The target was a bacterial ester cyclase, possibly a single domain of the enzyme.

Target sequence: MFATTIKKARFIAAAAVIAASSTSAFAQDAMGVVNKYLVAWNAQNSTVAASILAEDARYYDSALGATVEGREEAKAQVIDAFMNAAPDIYWNLVGSPVISGQQVAFEWVLGGTNTGDWADGTPATGKSFRIYGMSNFTVEGDKVIAQSDYYDALNFYKQLGLD

Starting minibinder sequence: SSESEEEFEREVRELLKEVFGFSDEEVDSIVEKYKERGVEFSEFFRELLEYYEETSEAAREQRRRRRRGRRR

Computed backbone of the complex, before any changes:
């Protein structure tokens, strides 16, 4: 035994996400919505991931330097772009989230292999990447109404050989 | 066998619905998309199921420790 050992690094990351959720009693509904969103990303299911965003959600990505307005735009410009560029993408919590009411903030790691072309026409580089960042989510009901992702775009581009 | 594969899928669907709170339609989409992708789908869900079981044991263990502490 076996193939299970090789996958323990991903198990540990997923376990940290689930354990952090189970220890946050009052804010679990907001953290629960964030957990669904992360599962959809780790399942490479952009339709389900986008459906967790509110129709008029605001989606800030620090590499874009701009807020994308609305679920459909966020799906096209961010979610589909990443999942097409890296069909093996994973996105996991690092450490414990900070939860305040309906706001959830957390450090994360995002990784994969750039085997697909980027939405701006940049060809696939074939390189693997593993970047760290932080996000702030605002949840209302069962939807994300605001998401801000912060990560080092220069480091990301260097890993891909695009600098 | 096909019995094990059907049981595996049932457990994955239950995990997605009951623990993560996905709707039936979301669960269908997740499961059907993973079936299209093959082996990687099975490995990913098996990893999540194992981690859920480990986390559930940790949560039960934490609850048992709290009960022992109160008895003192």
């Amino acid at each position: 035994m076996f193939a299970t050992t090789i996958k323990k690094a991903r198990f540990i990351a997923a376990a940290a996400v689930i354990a952090a959720s189970s220890t946050s009693a009052f804010a679990q509904d907001a953290m629960g919505v964030v957990n669904k969103y992360l599962v959809a990303w780790n399942a490479q299911n952009s339709t389900v991931a986008a459906s967790i965003l509110a129709e008029d959600a605001r989606y800030y990505d620090s590499a874009l330097g701009a807020t994308v307005e609305g679920r459909e735009e966020a799906k096209a410009q961010v979610i589909d772009a990443f999942m097409n560029a890296a069909p093996d993408i994973y996105w996991n919590l690092v450490g414990s989230p900070v939860i305040s009411g309906q706001q959830v903030a957390f450090e994360w790691v995002l990784g994969g292999t750039n085997t697909g072309d980027w939405a701006d026409g940049t060809p696939a580089t074939g390189k693997s990447f593993r970047i760290y960042g932080m996000s702030n989510f605002t949840v209302e009901g069962d939807k994300v109404i605001a998401q801000s992702d912060y990560y080092d775009a220069l480091n990301f581009y260097k890993q891909l050989g695009l600098d | 066998s096909s019995e094990s594969e059907e049981e595996f899928e049932r457990e994955v669907r239950e995990l997605l619905k009951e623990v993560f709170g996905f709707s039936d339609e979301e669960v269908d989409s997740i499961v059907e998309k993973y079936k299209e992708r093959g082996v990687e789908f099975s490995e990913f869900f098996r990893e999540l199921l194992e981690y859920y079981e480990e986390t559930s044991e940790a949560a039960r263990e934490q609850r048992r420790r709290r009960r022992r502490g109160r008895r003192r």

All structures and binding effects described here were computed, and none was measured experimentally.

In round 1, the binder swaps I30K, E47G and T55L together ranked lower than the starting design. Binder I30 had packed against target V48, while E47 had no consistent contact and T55 only grazed target A19. The variant could not be placed confidently on the target. Replacing a nonpolar contact with a charged lysine may have hurt, as may a flexible glycine within a helix, but neither was tested alone.

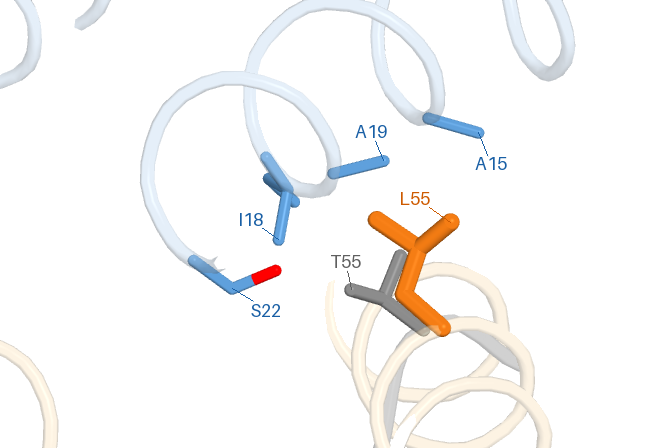
T55L near target A15, I18, A19 and S22, with the variant laid onto the earlier pose; in close-ups the old side chain is gray, the new one orange and target residues blue. Dashes in these pictures mark polar contacts in a single prediction; the text counts only contacts that most of the models share.

Round 2 combined F22Y, K33R and L48Y, which also ranked below the starting design. Binder F22 had rested on target K36, V39 and V48, K33 had hydrogen-bonded to the backbone of target Q44 and packed on N45, and L48 had brushed target F11. No reliable pose emerged. All three replacements were larger, so crowding was a possible cause.

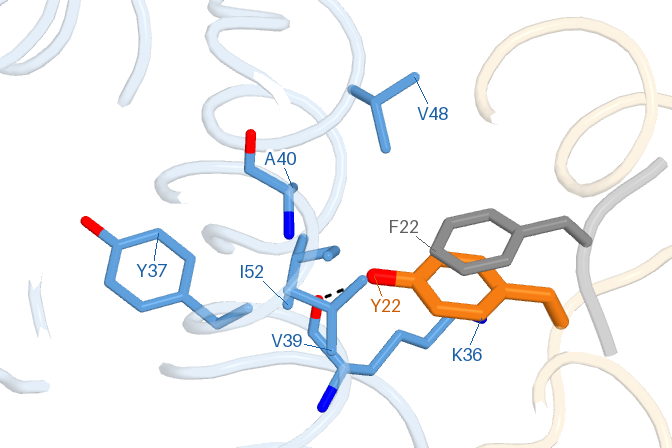
F22Y among target K36, V39, V48 and I52.

In round 3, K33S alone was predicted to stabilize the complex and became the current lead. The serine gave up the lysine's bond to the target Q44 backbone, but hydrogen-bonded to target N45 while still packing against it. The pose shifted, bringing binder F20 onto target N35 and taking binder E26 off target V48. A short polar side chain apparently suited this target loop better than a long, flexible one.

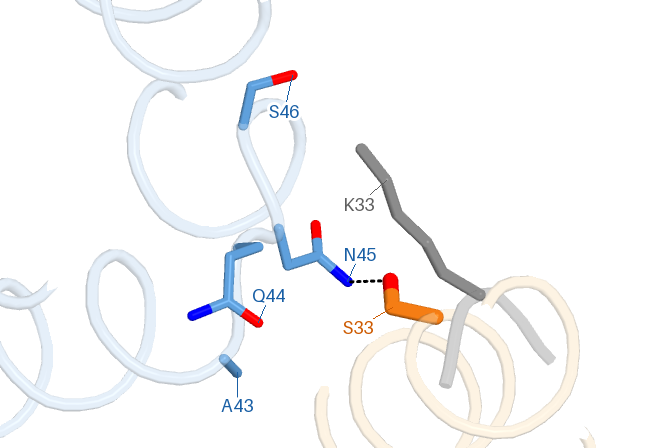
K33S beside target A43, Q44, N45 and S46.

F22K, in round 4, ranked far lower than the current lead. The phenylalanine, in the loop between the binder's first two helices, had packed on target K36 and V39, and with lysine there the binding pose became uncertain. The swap probably removed an important nonpolar contact while putting a positive charge beside that of target K36.

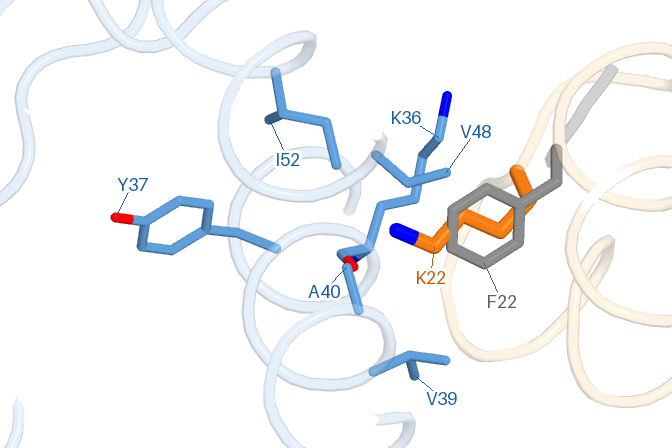
F22K near target K36, V39 and V48, with the variant laid onto the earlier pose.

Round 5 tested F20L in the binder's first helix, and it was predicted to destabilize the complex. Phenylalanine had covered target N35 and V39, whereas leucine reached only V39. The pose moved, adding contacts from binder E47 to target F11 and from binder Y51 to target I12 and A15. These did not appear to make up for the broad surface of the ring.

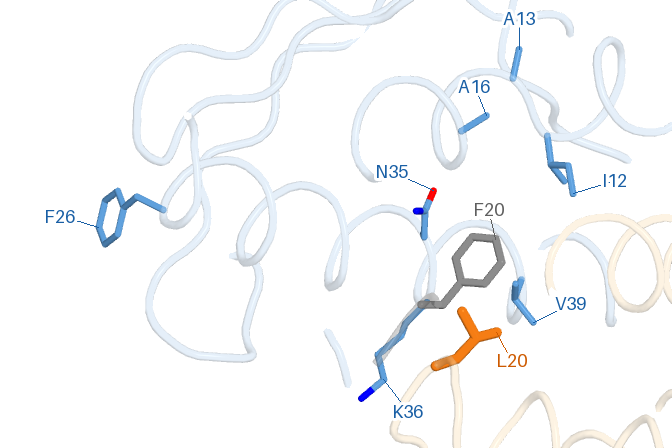
F20L with target F26, N35, K36 and V39 among the surrounding residues.

The round 6 swap, E50L, ranked higher and was carried forward. The glutamate had formed a salt bridge with target R10, yet the leucine made no persistent target contact. In the shifted pose, binder E26 returned to target V48 and binder F44 left target N42. The contacts did not explain the gain, though they showed that this salt bridge was dispensable.

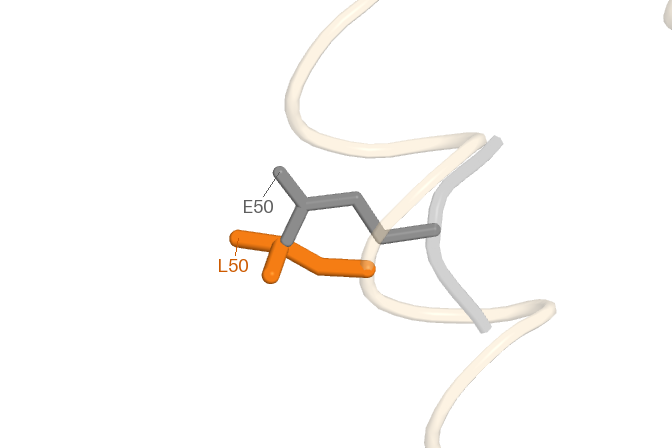
E50L, with the old binder laid onto the new pose and no target residue close enough to draw.

Round 7 paired L48M with A58V and ranked lower. Methionine packed on target V39 just as leucine had, and binder position 58 stayed clear of the target. As the pose shifted, binder Y51 gained target L93 and binder E26 lost target V48. Neither swap could be singled out as the cause.

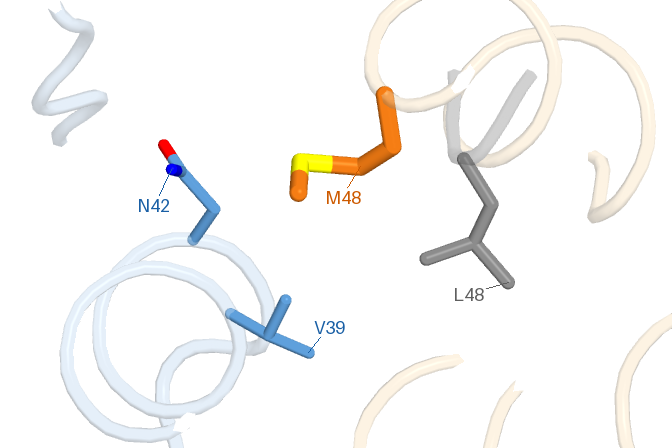
L48M next to target V39 and N42.

In round 8, R37Q in the second helix was predicted to destabilize the complex. Both side chains packed on target Q44, but the binder adopted a different pose. The arginine's length or positive charge may have helped to set the binder's orientation, although that one shared contact could not show how.

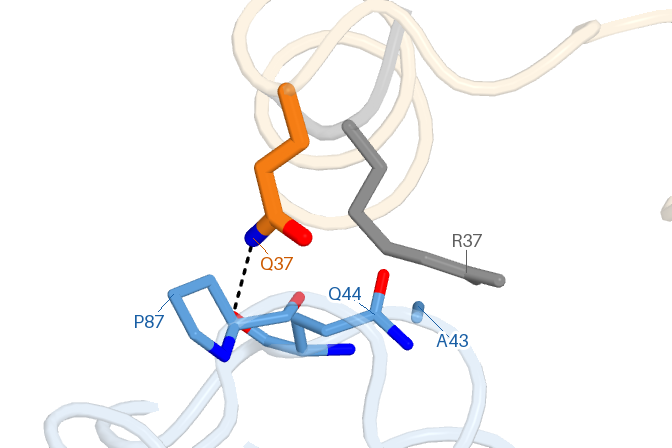
R37Q near target A43, Q44 and P87, with the old binder laid onto the new pose.

Round 9 introduced E11D, F20N and R65K, which together ranked far lower. Binder position 11 lost its packing on target F11, and position 65 had no regular contact either way. Binder F20 had packed on target F26 and V39, whereas asparagine only skimmed target I18, N35, K36 and V39. The pose moved, and binder Y51 lost its hold on target N35. Loss of the ring was a plausible contributor, in line with round 5, but was not isolated here.

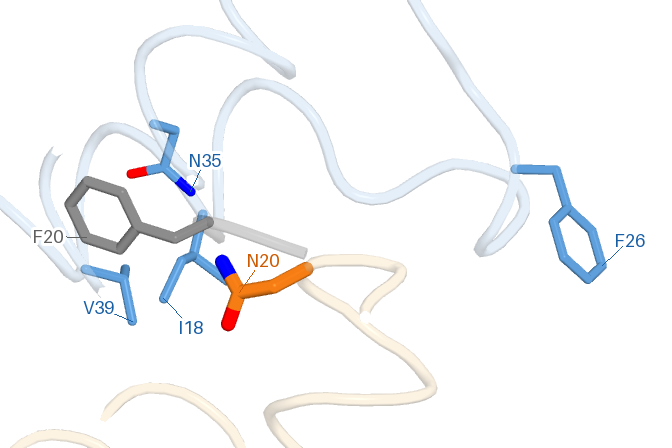
F20N among target I18, F26, N35 and V39.

Y51Q, in round 10, was predicted to stabilize the complex and became the current lead. The tyrosine, in the binder's third helix, had hydrogen-bonded to target N35 and packed on N35 and L38. Glutamine gave up L38 but bonded to both the side chain and the backbone of N35, as suits an amide that can donate and accept hydrogen bonds. Binder T55 also gained a bond to target N35 and packing on M31, and binder R37 bonded to the target N42 backbone. This richer polar network probably outweighed the lost packing, which included binder E26 on target V48.

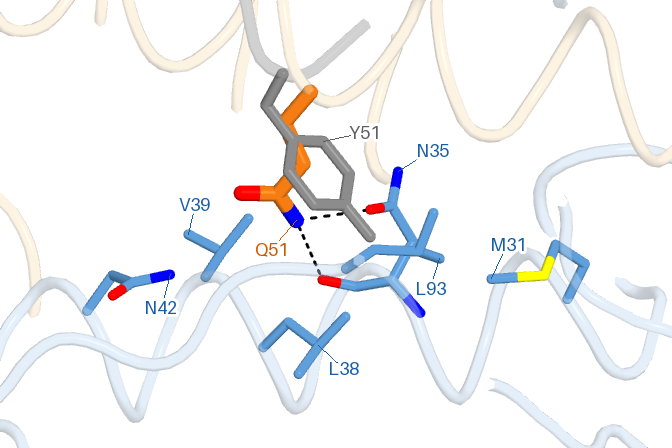
Y51Q with target M31, N35, L38 and V39 nearby.

Round 11 brought in E54M and E57P; the pair ranked higher, and both were kept. Neither glutamate had held a lasting contact. The methionine packed on target G95, where the lack of a side chain leaves backbone open to a flexible nonpolar group, and the proline lightly touched target D29. A shift in pose set binder F8 on target I6 and gave binder E11 a salt bridge with target R10, while a few contacts, including a backbone bond from binder G21 to target K36, were lost. The credit could not be divided between the swaps.

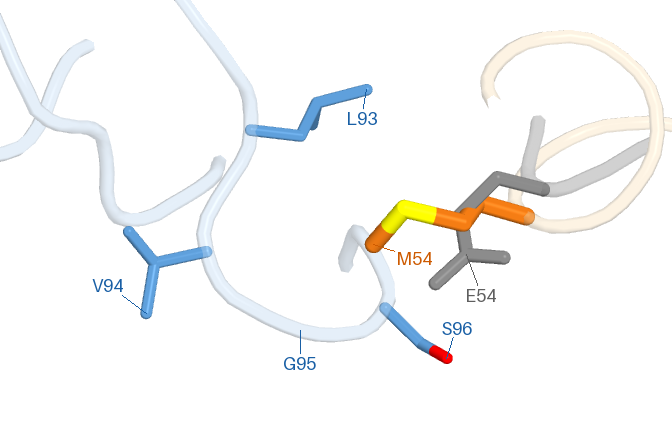
E54M alongside target L93, V94, G95 and S96.

In round 12, S33K with R37G ranked far below the current lead. The restored lysine packed on target Q44 and N45 but lacked the serine's hydrogen bond to N45. Glycine lost all of the arginine's contacts: the bond to the target N42 backbone and the packing on A43 and Q44. Given rounds 3 and 8, both swaps may have weakened the predicted grip on this part of the target.

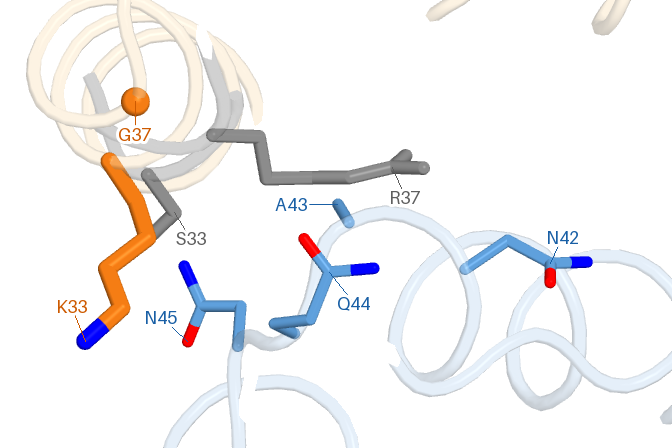
S33K and R37G facing target N42, A43, Q44 and N45.

The round 13 pair, E11D and E18D, left the ranking essentially unchanged and was not adopted. Aspartate at binder position 11 kept the salt bridge with target R10, though not the packing against it. Position 18 remained in only glancing contact with target V17 and A20. Shorter acidic side chains thus seemed tolerable at both sites.

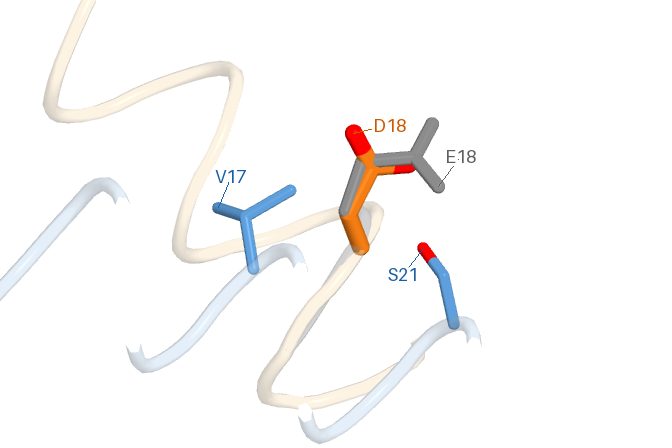
E18D near target V17 and S21.

Round 14 reversed a charge with R37E, which was predicted to destabilize the complex greatly. The arginine's contacts with target N42, A43 and Q44 gave way to a salt bridge between the glutamate and target R10. The pose shifted, and binder F8 and E11 lost target I6 and R10, respectively. The new ion pair was apparently a poor exchange, and as with glutamine, a shorter side chain without positive charge failed to stand in for arginine.

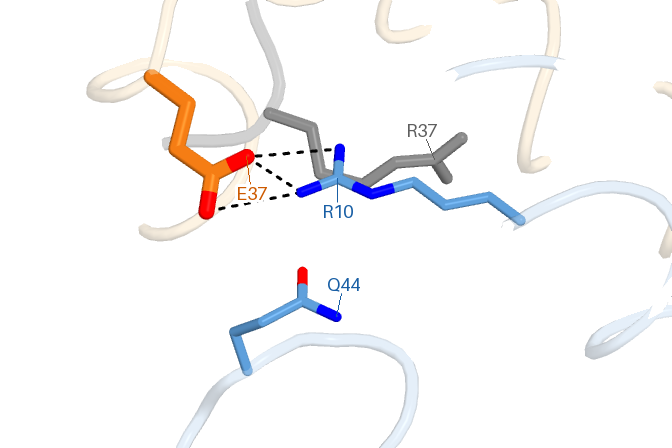
R37E with target R10 and Q44, the old binder laid onto the new pose.

E47A, in round 15, ranked about level with the current lead, which was retained. Neither side chain engaged the target consistently, which probably explained the tolerance. A new hydrogen bond from binder R63 to target S96 brought no evident benefit.

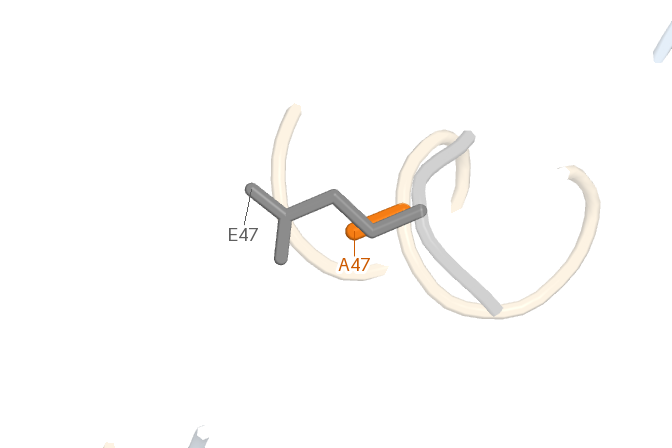
E47A, with no target residue close enough to draw.

Round 16 combined S33F and R60F and ranked far lower. At binder position 33, the ring packed on target Q44 in place of the serine's bond and packing with N45. Position 60 lost a faint contact with target I99. The displaced binder picked up contacts with target K36 and V48 but lost those of F8 and E11 with target I6 and R10. The result fitted a preference for a small polar residue at 33, although R60F may have contributed.

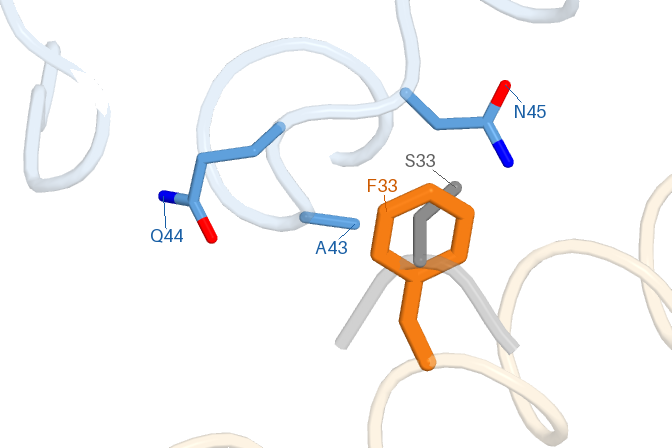
S33F beside target A43, Q44 and N45.

In round 17, E18S and E53L made no clear difference to the ranking and were left out. Marginal contacts became firmer, with the serine packing on target V17 and the leucine on target I12. Extra packing at these sites was evidently not enough to improve predicted binding.

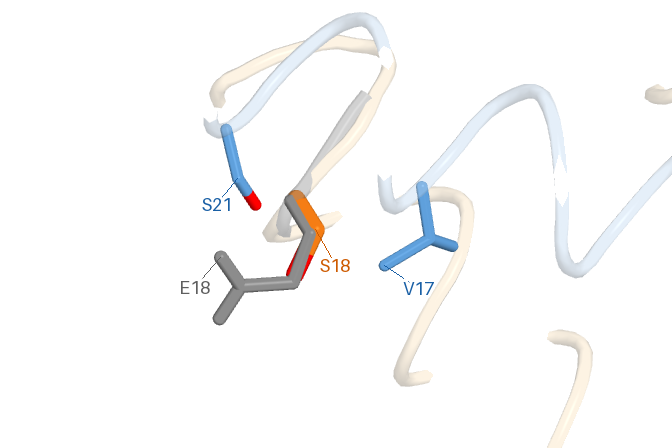
E18S near target V17 and S21.

Round 18 revisited F20L, now with R46F, and the variant ranked lower. The phenylalanine at binder position 20 had packed on target N35 and V39, while leucine merely brushed target F26, Q28, K36 and V39. Position 46 stayed out of contact. The pose shifted, moving binder F8 from target I6 to F11 and breaking the salt bridge from binder E11 to target R10. This agreed with the result for F20L alone.

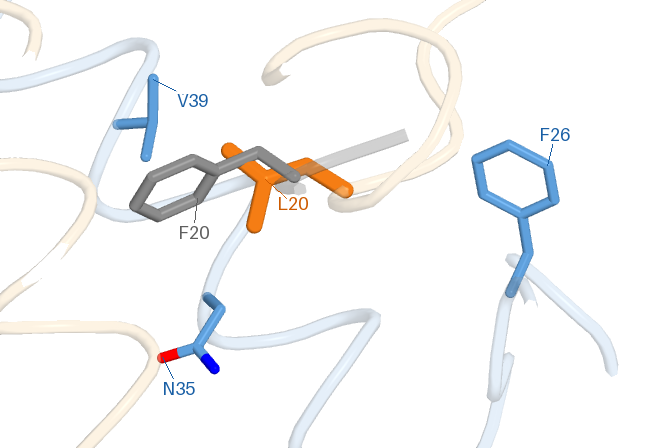
F20L among target F26, N35 and V39.

In round 19, K35L, F44A and R60K together were predicted to stabilize the complex, and all three were kept. Binder positions 35 and 44 had no stable target contact before or after, and position 60 traded a light touch on target I99 for one on S96. Binder Y52 gained packing on target F26, while binder S33 stopped packing on target N45 but kept its hydrogen bond. Any benefit was probably indirect, and the contacts did not reveal its source.

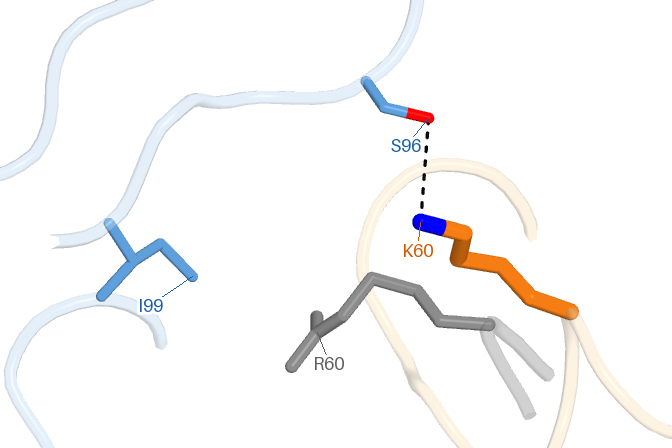
R60K near target S96 and I99.

This variant was the best overall, carrying K33S, K35L, F44A, E50L, Y51Q, E54M, E57P and R60K. It ranked far higher than the starting design and had a confidently predicted interface.

Final sequence: SSESEEEFEREVRELLKEVFGFSDEEVDSIVESYLERGVEFSEAFRELLLQYEMTSPAAKEQRRRRRRGRRR

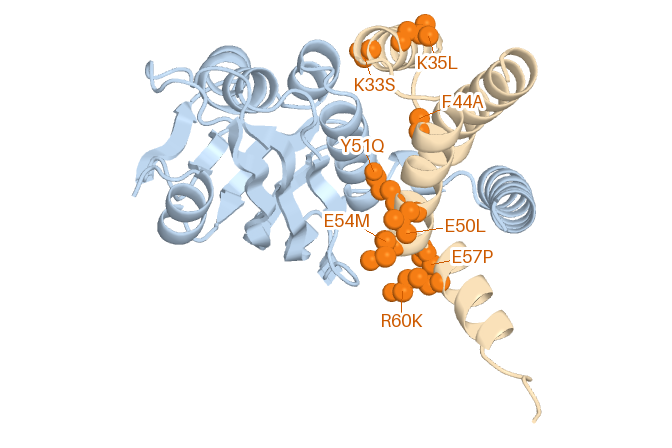
The whole final complex, with the target pale blue, the binder pale orange and side chains that differ from the start shown as orange spheres.

Overall, the predictions favored phenylalanines at binder positions 20 and 22, covering target N35, K36 and V39, flanked by nonpolar L48 on target V39 and I30 on target V48. Around this patch they favored well-fitted polar groups: serine at 33 bonding to target N45, arginine at 37 reaching the target N42 backbone, and glutamine at 51 bonding to target N35 with support from T55. Acidic side chains at binder 11 and 26 paired with target R10 and K36. Binder F8, F45, L49 and Y52 packed along the target's helical stretch from I6 to A16, and M54 lay on target L93 and G95, though none of these was tested alone.

The predictions disfavored leucine or a polar residue in place of binder F20, a positive charge at 22, long or bulky side chains at 33, and each replacement tried for R37. Binder positions 18, 47 and 53 appeared more tolerant. An added contact or salt bridge was not enough in itself, especially when it came at the expense of those on target N35, V39 and N42 to N45.